How can a small helical protein grip a surface where greasy side chains lie among charges and exposed loop backbone? That was the problem posed by this site on bacterial dihydrofolate reductase, where covering a polar group could cost as much as burying a leucine repaid. Every structure and every outcome described here was computed, and none was measured.

The target sequence: MEHDIRIIVCIARNNAIGKDNGLLYHLRDDLKRFKALTTGHTVLMGRRTFESLPKGALPDRRNIVLTKQNIQWPRTETYASLQEALEHCGPDEEIFIIGGSSVYREALPLARILYLTEVDDIPESADTFFPSIDMSQWKETEREHRHSDEQNEKSFSFVVLERKDSE

The starting binder, an 88-residue minibinder: MSEKEKKAKKIIKLFKRVKRILEEVFEDVPDDGDDDNYEDYIILFKFKRELKKLKKEFKDGSMDLDVLKAKLEKLRRKMQRFMMYNND

The predicted pose of the binder on its target:
């Protein structure tokens, strides 16, 4: 069974996505897009990403956390692997992978849509990177540029990539 | 300009950015008297206290500037994560 797996990620020009389990940039418009895309759907993340969330599970979404630890958090489901988690997801369920780097790496070969926020910057330092995207497999279907302002510290583009049909 | 002075200027800019983010975070929490907001105010006051502590350590020169910058960036990222819960 193929699931509707989608990845949402904010990436710098050097593919950096984070440092110290946190976001690299303050982009209010990206947080609004994240909320708009994921509300009413499923978010799936690794343990470290979940533990970085100051209030635990994100509201109005099914929260799935990947961990081998025997831990239960309120308003979440925990599974030891991505494959085990997917076995508990429905065929029409939209599943948004929200990090971290190891979960992105596992999910990328399975994903159908990538929601990228491409930031016009190379950060001074980062410890977490998104895997290389083979653009021969992806078709860019949307691109919208945004300027920096008081609430968005860098200029960036919202980009949607859809996986090409195999032939 | 010395390397220490360059680091201090970058830290001053980061403090300004973090202060602005803290103001945004406070604006996002409803002040409607609902008990559900209690947890939010606890978290917000922890952010405010940590920022105040880091400002003092910067002014006093009591902390290595690289360590100070790292702590300030960590605080910024916690605030940004908190904003994922807001109701814009």
């Amino acid at each position: 069974m193929e699931h509707d797996i989608r990845i949402i990620v904010c990436i710098a020009r050097n593919n950096a996505i984070g440092k110290d389990n946190g976001l690299l940039y303050h982009l209010r418009d990206d947080l609004k897009r994240f909320k708009a895309l994921t509300t009413g759907h499923t978010v799936l993340m690794g343990r470290r990403t979940f533990e970085s969330l100051p209030k635990g599970a994100l509201p109005d979404r099914r929260n799935i956390v990947l961990t081998k630890q025997n831990i239960q958090w309120p308003r979440t489901e925990t599974y030891a692997s991505l494959q085990e988690a997917l076995e508990h997801c429905g065929p029409d369920e939209e599943i948004f992978i929200i990090g971290g780097s190891s979960v992105y790496r596992e999910a990328l070969p399975l994903a159908r849509i990538l929601y990228l926020t491409e930031v016009d910057d190379i950060p001074e330092s980062a410890d977490t990177f998104f895997p290389s995207i083979d653009m021969s497999q992806w078709k860019e279907t949307e691109r919208e540029h945004r300027h920096s302002d008081e609430q968005n510290e860098k200029s960036f583009s919202f980009v949607v990539l859809e996986r090409k049909d195999s032939e | 300009m010395s390397e220490k002075e360059k680091k201090a200027k970058k830290i001053i800019k980061l403090f300004k950015r973090v202060k602005r983010i803290l103001e945004e975070v406070f604006e996002d929490v409803p002040d409607d008297g609902d008990d559900d907001n209690y947890e939010d105010y606890i978290i917000l006051f922890k952010f405010k206290r940590e920022l105040k502590k880091l400002k003092k350590e910067f002014k006093d020169g009591s902390m290595d500037l690289d360590v100070l910058k790292a702590k300030l960036e960590k605080l910024r990222r916690k605030m940004q994560r908190f904003m994922m819960y807001n109701n814009d």

The binder's third helix lay along the target's Lys19 to His26 loop, its Ser52 to Pro59 stretch, and the helix bearing Leu31 and Phe34. The binder's first helix reached toward His26, Arg28 and Glu153, and its second touched Lys55. Each mutant was built on the best design so far, the template, and compared with it. Substitutions always refer to the binder.

The first mutant was R77K, in the third helix. Arg77 had formed a salt bridge with the target's Asp20, hydrogen-bonded to the backbone of Lys19, and rested against Lys19 and Gly22. The mutant ranked about the same, and the template stayed. Its placement on the target was too uncertain to say what the lysine touched.

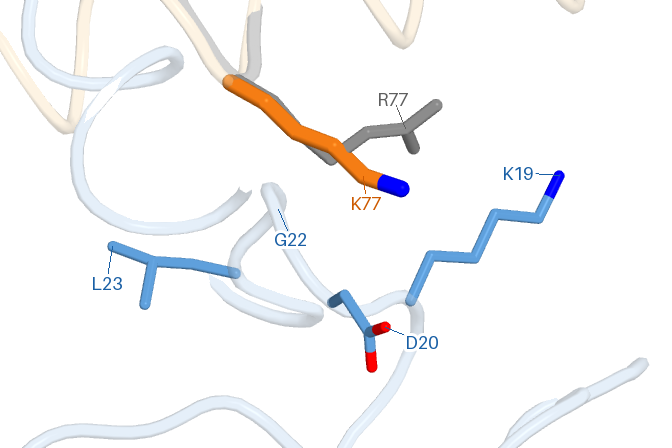
R77K is shown with the old side chain gray, the new one orange, and target residues Lys19, Asp20, Gly22 and Leu23 blue. Only one of the repeated predictions is pictured each time, with dashes for its possible hydrogen bonds; only those that persist from model to model count as bonds in the text.

One turn along came R81L. Arg81 had hydrogen-bonded to the target's Ser52 and Asn21 backbone while lying against Leu23, Ser52 and Pro54. This substitution was predicted to boost binding and was carried forward. Leucine kept the packing without the hydrogen bonds, although the binder's Met84 lost touch with Leu53. Probably this largely nonpolar patch was better covered by a side chain with no charge to strip of water.

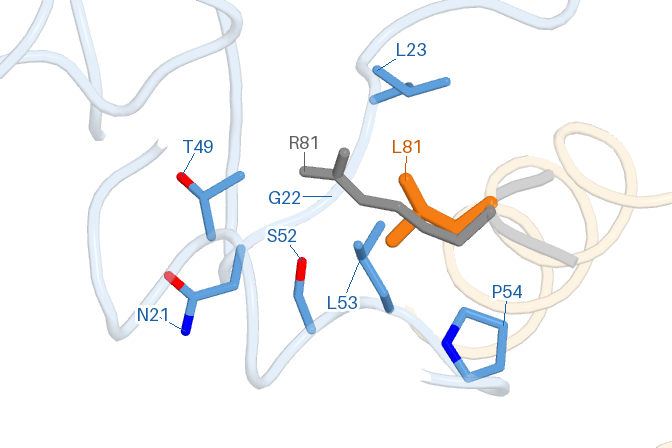
R81L is shown beside target residues including Leu23, Ser52 and Pro54.

Next was R77Y. In the new template, Arg77 packed against the target's Lys19, Gly22 and Leu23, paired with Asp20 and bonded to the Leu23 backbone. The mutant ranked better and became the template. Tyrosine lay across Asn21, Gly22, Leu23 and Ser52, hydrogen-bonding to Ser52 and the Asn21 backbone, while the binder's Leu81 gave up Leu23. A rigid ring with a polar tip seemed to suit this loop better than a flexible cation.

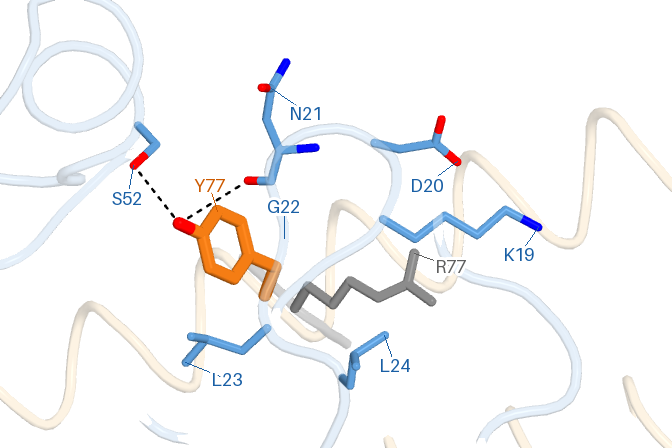
R77Y is shown with the target's Lys19 to Leu24 loop and Ser52.

Q80N shortened a third-helix glutamine that had packed against the target's His26 and hydrogen-bonded to the Tyr25 backbone. The result was a predicted loss, so it was set aside. Asparagine still touched His26 and now bonded to it, but no longer reached Tyr25. That exchange may have been unfavorable in this template, even with a new salt bridge from the binder's Arg76 to Glu153.

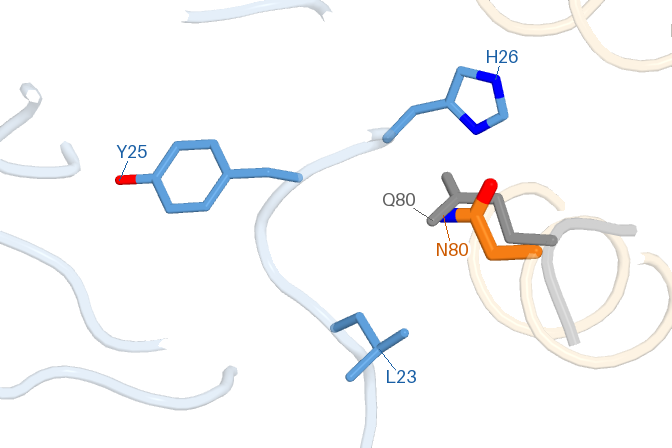
Q80N is shown near the target's Leu23, Tyr25 and His26.

M84L changed a methionine near the end of the same helix, where it touched the target's Phe34 and Leu58. It was expected to enhance affinity and was kept. Leucine held those partners and added Leu31 and Lys35. Its branched shape probably filled this hydrophobic hollow more snugly, with less flexibility to surrender.

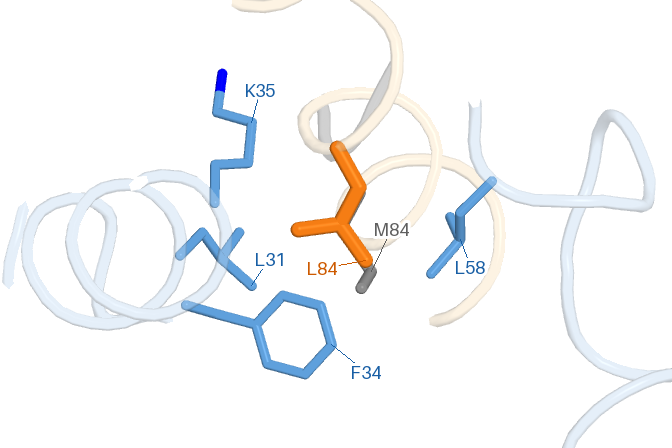
M84L is shown among the target's Leu31, Phe34, Lys35 and Leu58.

R20V, Q80N and N87V then came together. Arg20, in the first helix, had paired with the target's Glu153; Gln80 had touched Leu23, His26 and the Tyr25 backbone; and Asn87, in the tail, had only grazed Lys35. The combination ranked better, and all three entered the template. Val20 merely brushed Glu150, Asn80 bonded to His26, and Val87 settled against Arg28, Leu31 and Lys32, its backbone bonding to Lys35. The tail's new packing was a plausible reason, but no substitution could be credited separately, and Q80N alone had ranked worse on an earlier template.

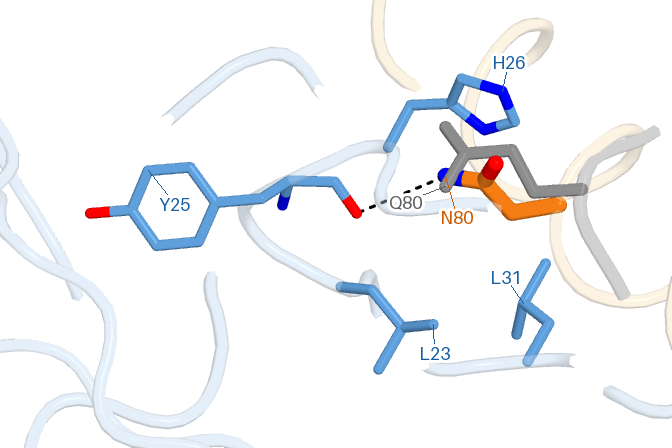
Q80N is shown with the target's Leu23, Tyr25, His26 and Leu31.

Another mutant combined Y77F, K78F and M83Y in the third helix. Tyr77 had packed along the target's loop and bonded to Asn21 and Ser52, Lys78 had skimmed Pro54, and Met83 had nestled against His26, Arg28 and Leu31. A large predicted loss followed, and the template was unchanged. Phe77, lacking a hydroxyl, lost the hydrogen bonds, and Phe78 made only glancing contact. Tyr83 traded His26 for Lys32 and Lys35. Either the missing hydroxyl or the added bulk could have been responsible.

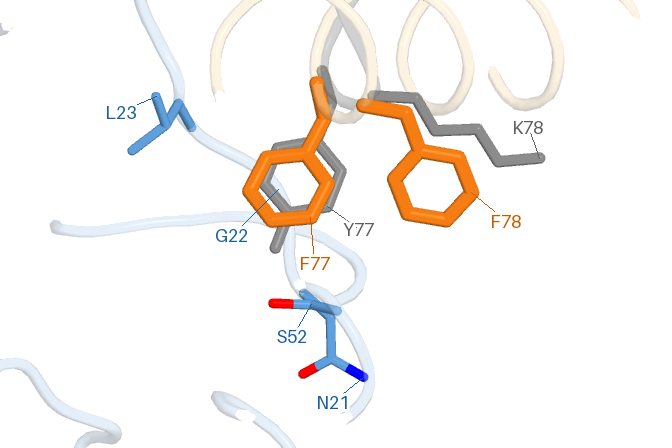
Y77F and K78F are shown near the target's Asn21, Gly22, Leu23 and Ser52.

M83W altered just the methionine lying against the target's His26, Arg28 and Leu31. It ranked far worse and was dropped. Tryptophan kept Arg28 and Leu31 but left His26, as tyrosine had, and the binder's Glu24 and Asp40 lost contacts with Arg28 and Lys55. A large, stiff ring probably could not fit where a slender chain had, and disturbed its surroundings.

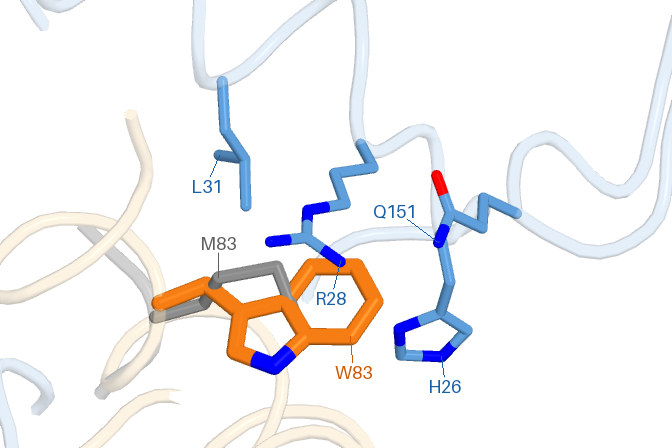
M83W is shown with the target's His26, Arg28, Leu31 and Gln151.

E24H and D40E changed acids in the first and second helices. Glu24 had bonded to the target's His26, paired with Arg28 and touched Gln151, while Asp40 had paired with Lys55. The pair was predicted to diminish binding sharply and was not kept. Glu40 preserved the salt bridge to Lys55, but His24 engaged only Gln151. Losing the carboxylate beside His26 and Arg28 was the likelier cause, though neither substitution was tested alone.

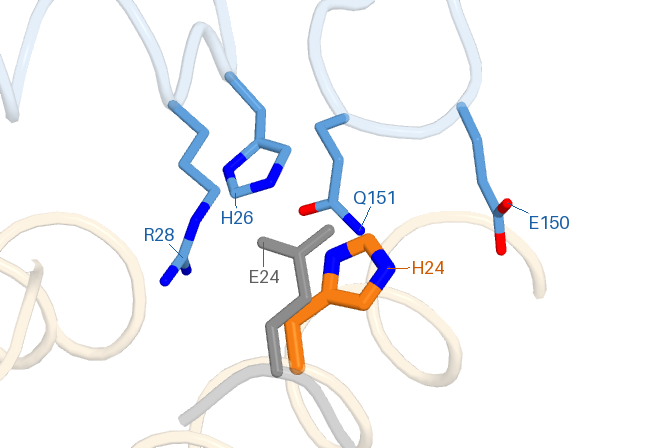
E24H is shown near the target's His26, Arg28, Glu150 and Gln151.

K10L removed a first-helix lysine that had formed a salt bridge with the target's Glu124. The ranking hardly moved, and the template stood. Leucine found no lasting partner, which suggested that this outlying ion pair had contributed little.

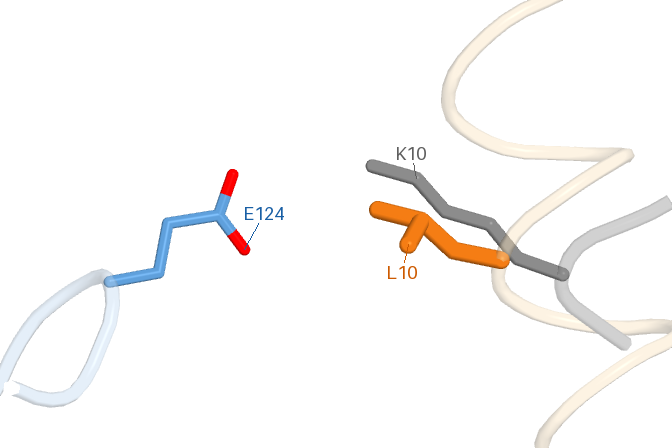
K10L is shown with the target's Glu124.

In the second helix, E39A trimmed a glutamate that had only brushed the target's Lys55. No real change in binding was predicted, so Glu39 remained. Alanine made no regular contact, and presumably there had been little to lose.

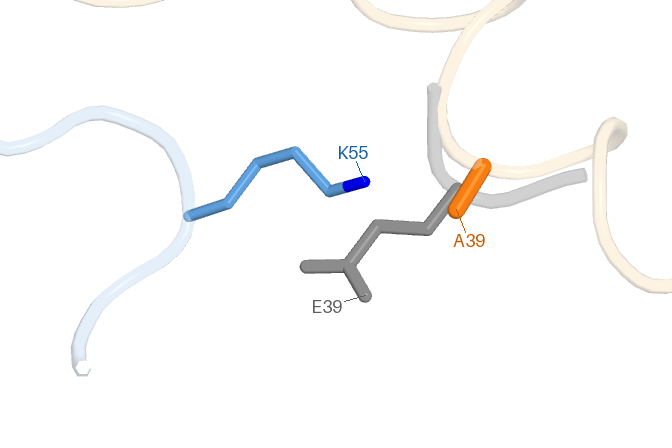
E39A is shown with the target's Lys55.

D40E returned, now with K78W and V87E. Asp40 had paired with the target's Lys55, Lys78 had grazed Pro54, and Val87 had packed against Arg28, Leu31 and Lys32. This mutant was expected to reduce affinity greatly and was discarded. No reliable binding arrangement emerged, so contacts could not explain the result or divide the blame.

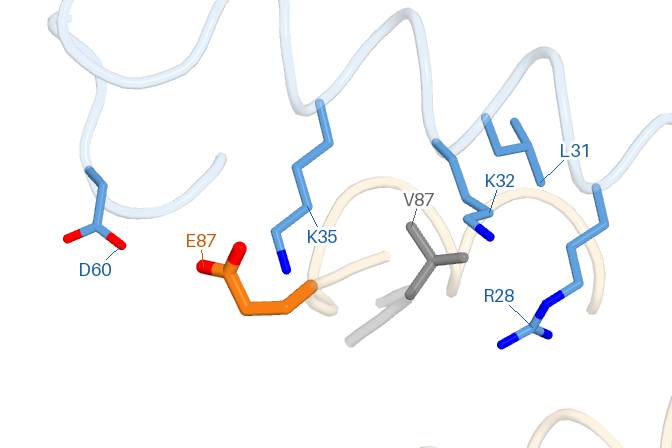
V87E is shown with the mutant laid onto the earlier design's pose, near the target's Arg28, Leu31, Lys32, Lys35 and Asp60.

K52L replaced a second-helix lysine with no persistent contact to the target. It ranked level with the template, which was retained. Leucine was equally uninvolved, as might be expected away from the interface.

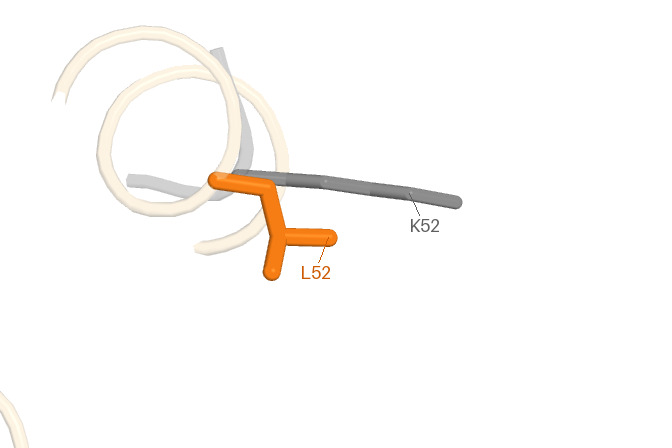
K52L is shown with no target residue close enough to draw.

F82M, N86Q and V87W reworked the end of the third helix and the tail. Phe82 had lain against the target's Pro54 and Lys55, Asn86 had barely reached Lys35, and Val87 had rested on Arg28, Leu31 and Lys32. Together they gave a predicted loss and were left behind. Met82 kept only Pro54, Gln86 bonded to Lys35 through its backbone, and Trp87 found no stable contact. The thinner packing may have been the cause, but the substitutions could not be separated.

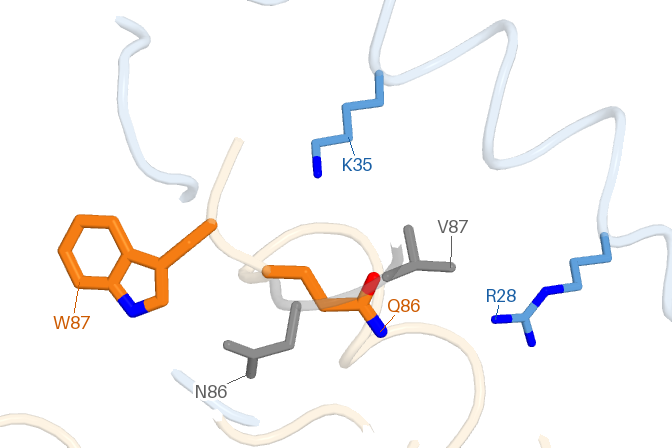
V87W and N86Q are shown with the old binder laid onto the new pose, near the target's Arg28 and Lys35.

E24I was paired with D88E. Glu24 had engaged the target's His26, Arg28 and Gln151, whereas the terminal Asp88 had just skimmed Arg28 and Lys32. The mutant ranked much worse, leaving the template in place. Ile24 touched only Gln151, Glu88 grazed Lys32, and the binder's Met83 lost Arg28. As with histidine, removing the acid at position 24 coincided with a large predicted loss, though again another substitution accompanied it.

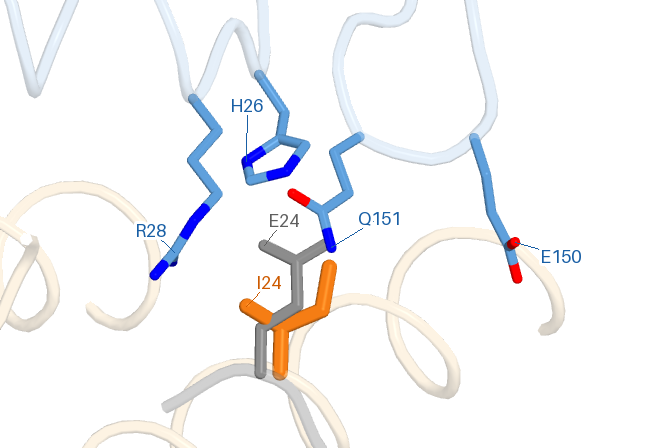
E24I is shown beside the target's His26, Arg28, Glu150 and Gln151.

K13Y and R17W put rings on successive turns of the first helix. Lys13 had lacked a regular partner, and Arg17 had leaned on the target's Glu153 and formed a salt bridge with it. The outcome was a predicted gain, and both were adopted. Tyr13 packed against Glu153 and hydrogen-bonded to it, while Trp17 spread over His26 and Glu150 through Glu153. Broad coverage of this polar loop apparently outweighed the ion pair, although each ring's share was unknown.

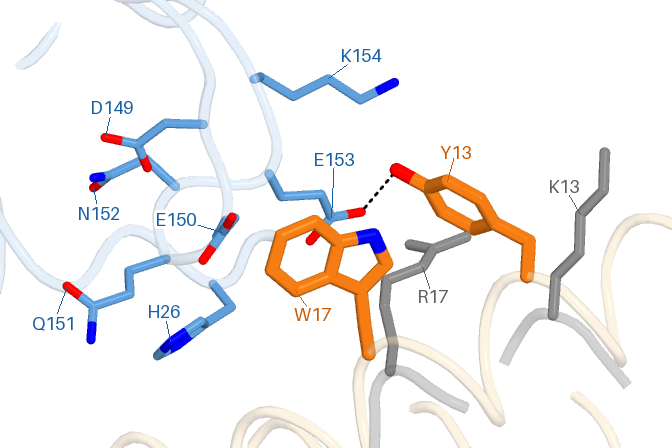
R17W and K13Y are shown with the target's His26 and its Asp149 to Lys154 loop.

That mutant was the best design overall. Carrying K13Y, R17W, R20V, R77Y, Q80N, R81L, M84L and N87V, it ranked far better than the starting binder, and its interface was predicted with confidence.

The final sequence: MSEKEKKAKKIIYLFKWVKVILEEVFEDVPDDGDDDNYEDYIILFKFKRELKKLKKEFKDGSMDLDVLKAKLEKLRYKMNLFMLYNVD

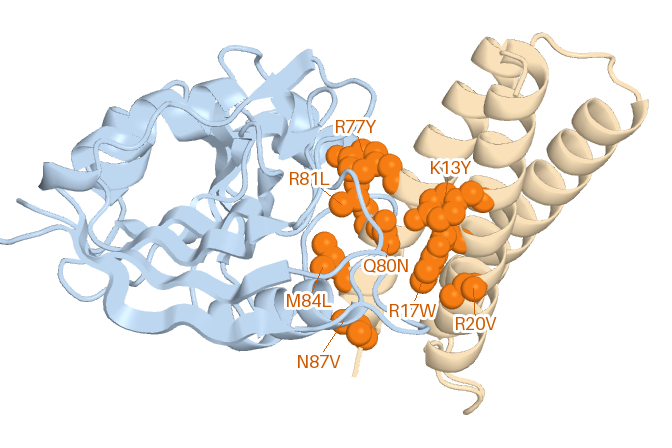
The final complex is shown with the target pale blue, the binder pale orange, and side chains that differ from the start as orange spheres.

What, then, did this target want? The predictions favored a third helix with fitted, uncharged side chains: tyrosine at binder position 77 along the target's Asn21 to Leu23, leucine at 81 against Ser52 and Pro54, slender methionine at 83 beside His26, Arg28 and Leu31, and leucine at 84 against Leu31, Phe34 and Leu58. The binder's Phe82 and Tyr85 covered the loop around Pro54, though neither was tested alone.

With less certainty, because they were changed in groups, the predictions also favored aromatic rings at 13 and 17 facing the target's Glu153 loop, a small hydrophobic residue at 87, and glutamate at 24 beside His26 and Arg28. Asparagine at 80 was accepted only in combination, and the charges at 10, 39 and 52 mattered little. The clearest thing to avoid was a bulky ring at 83, followed by loss of the acid at 24, the hydroxyl at 77 or the valine at 87.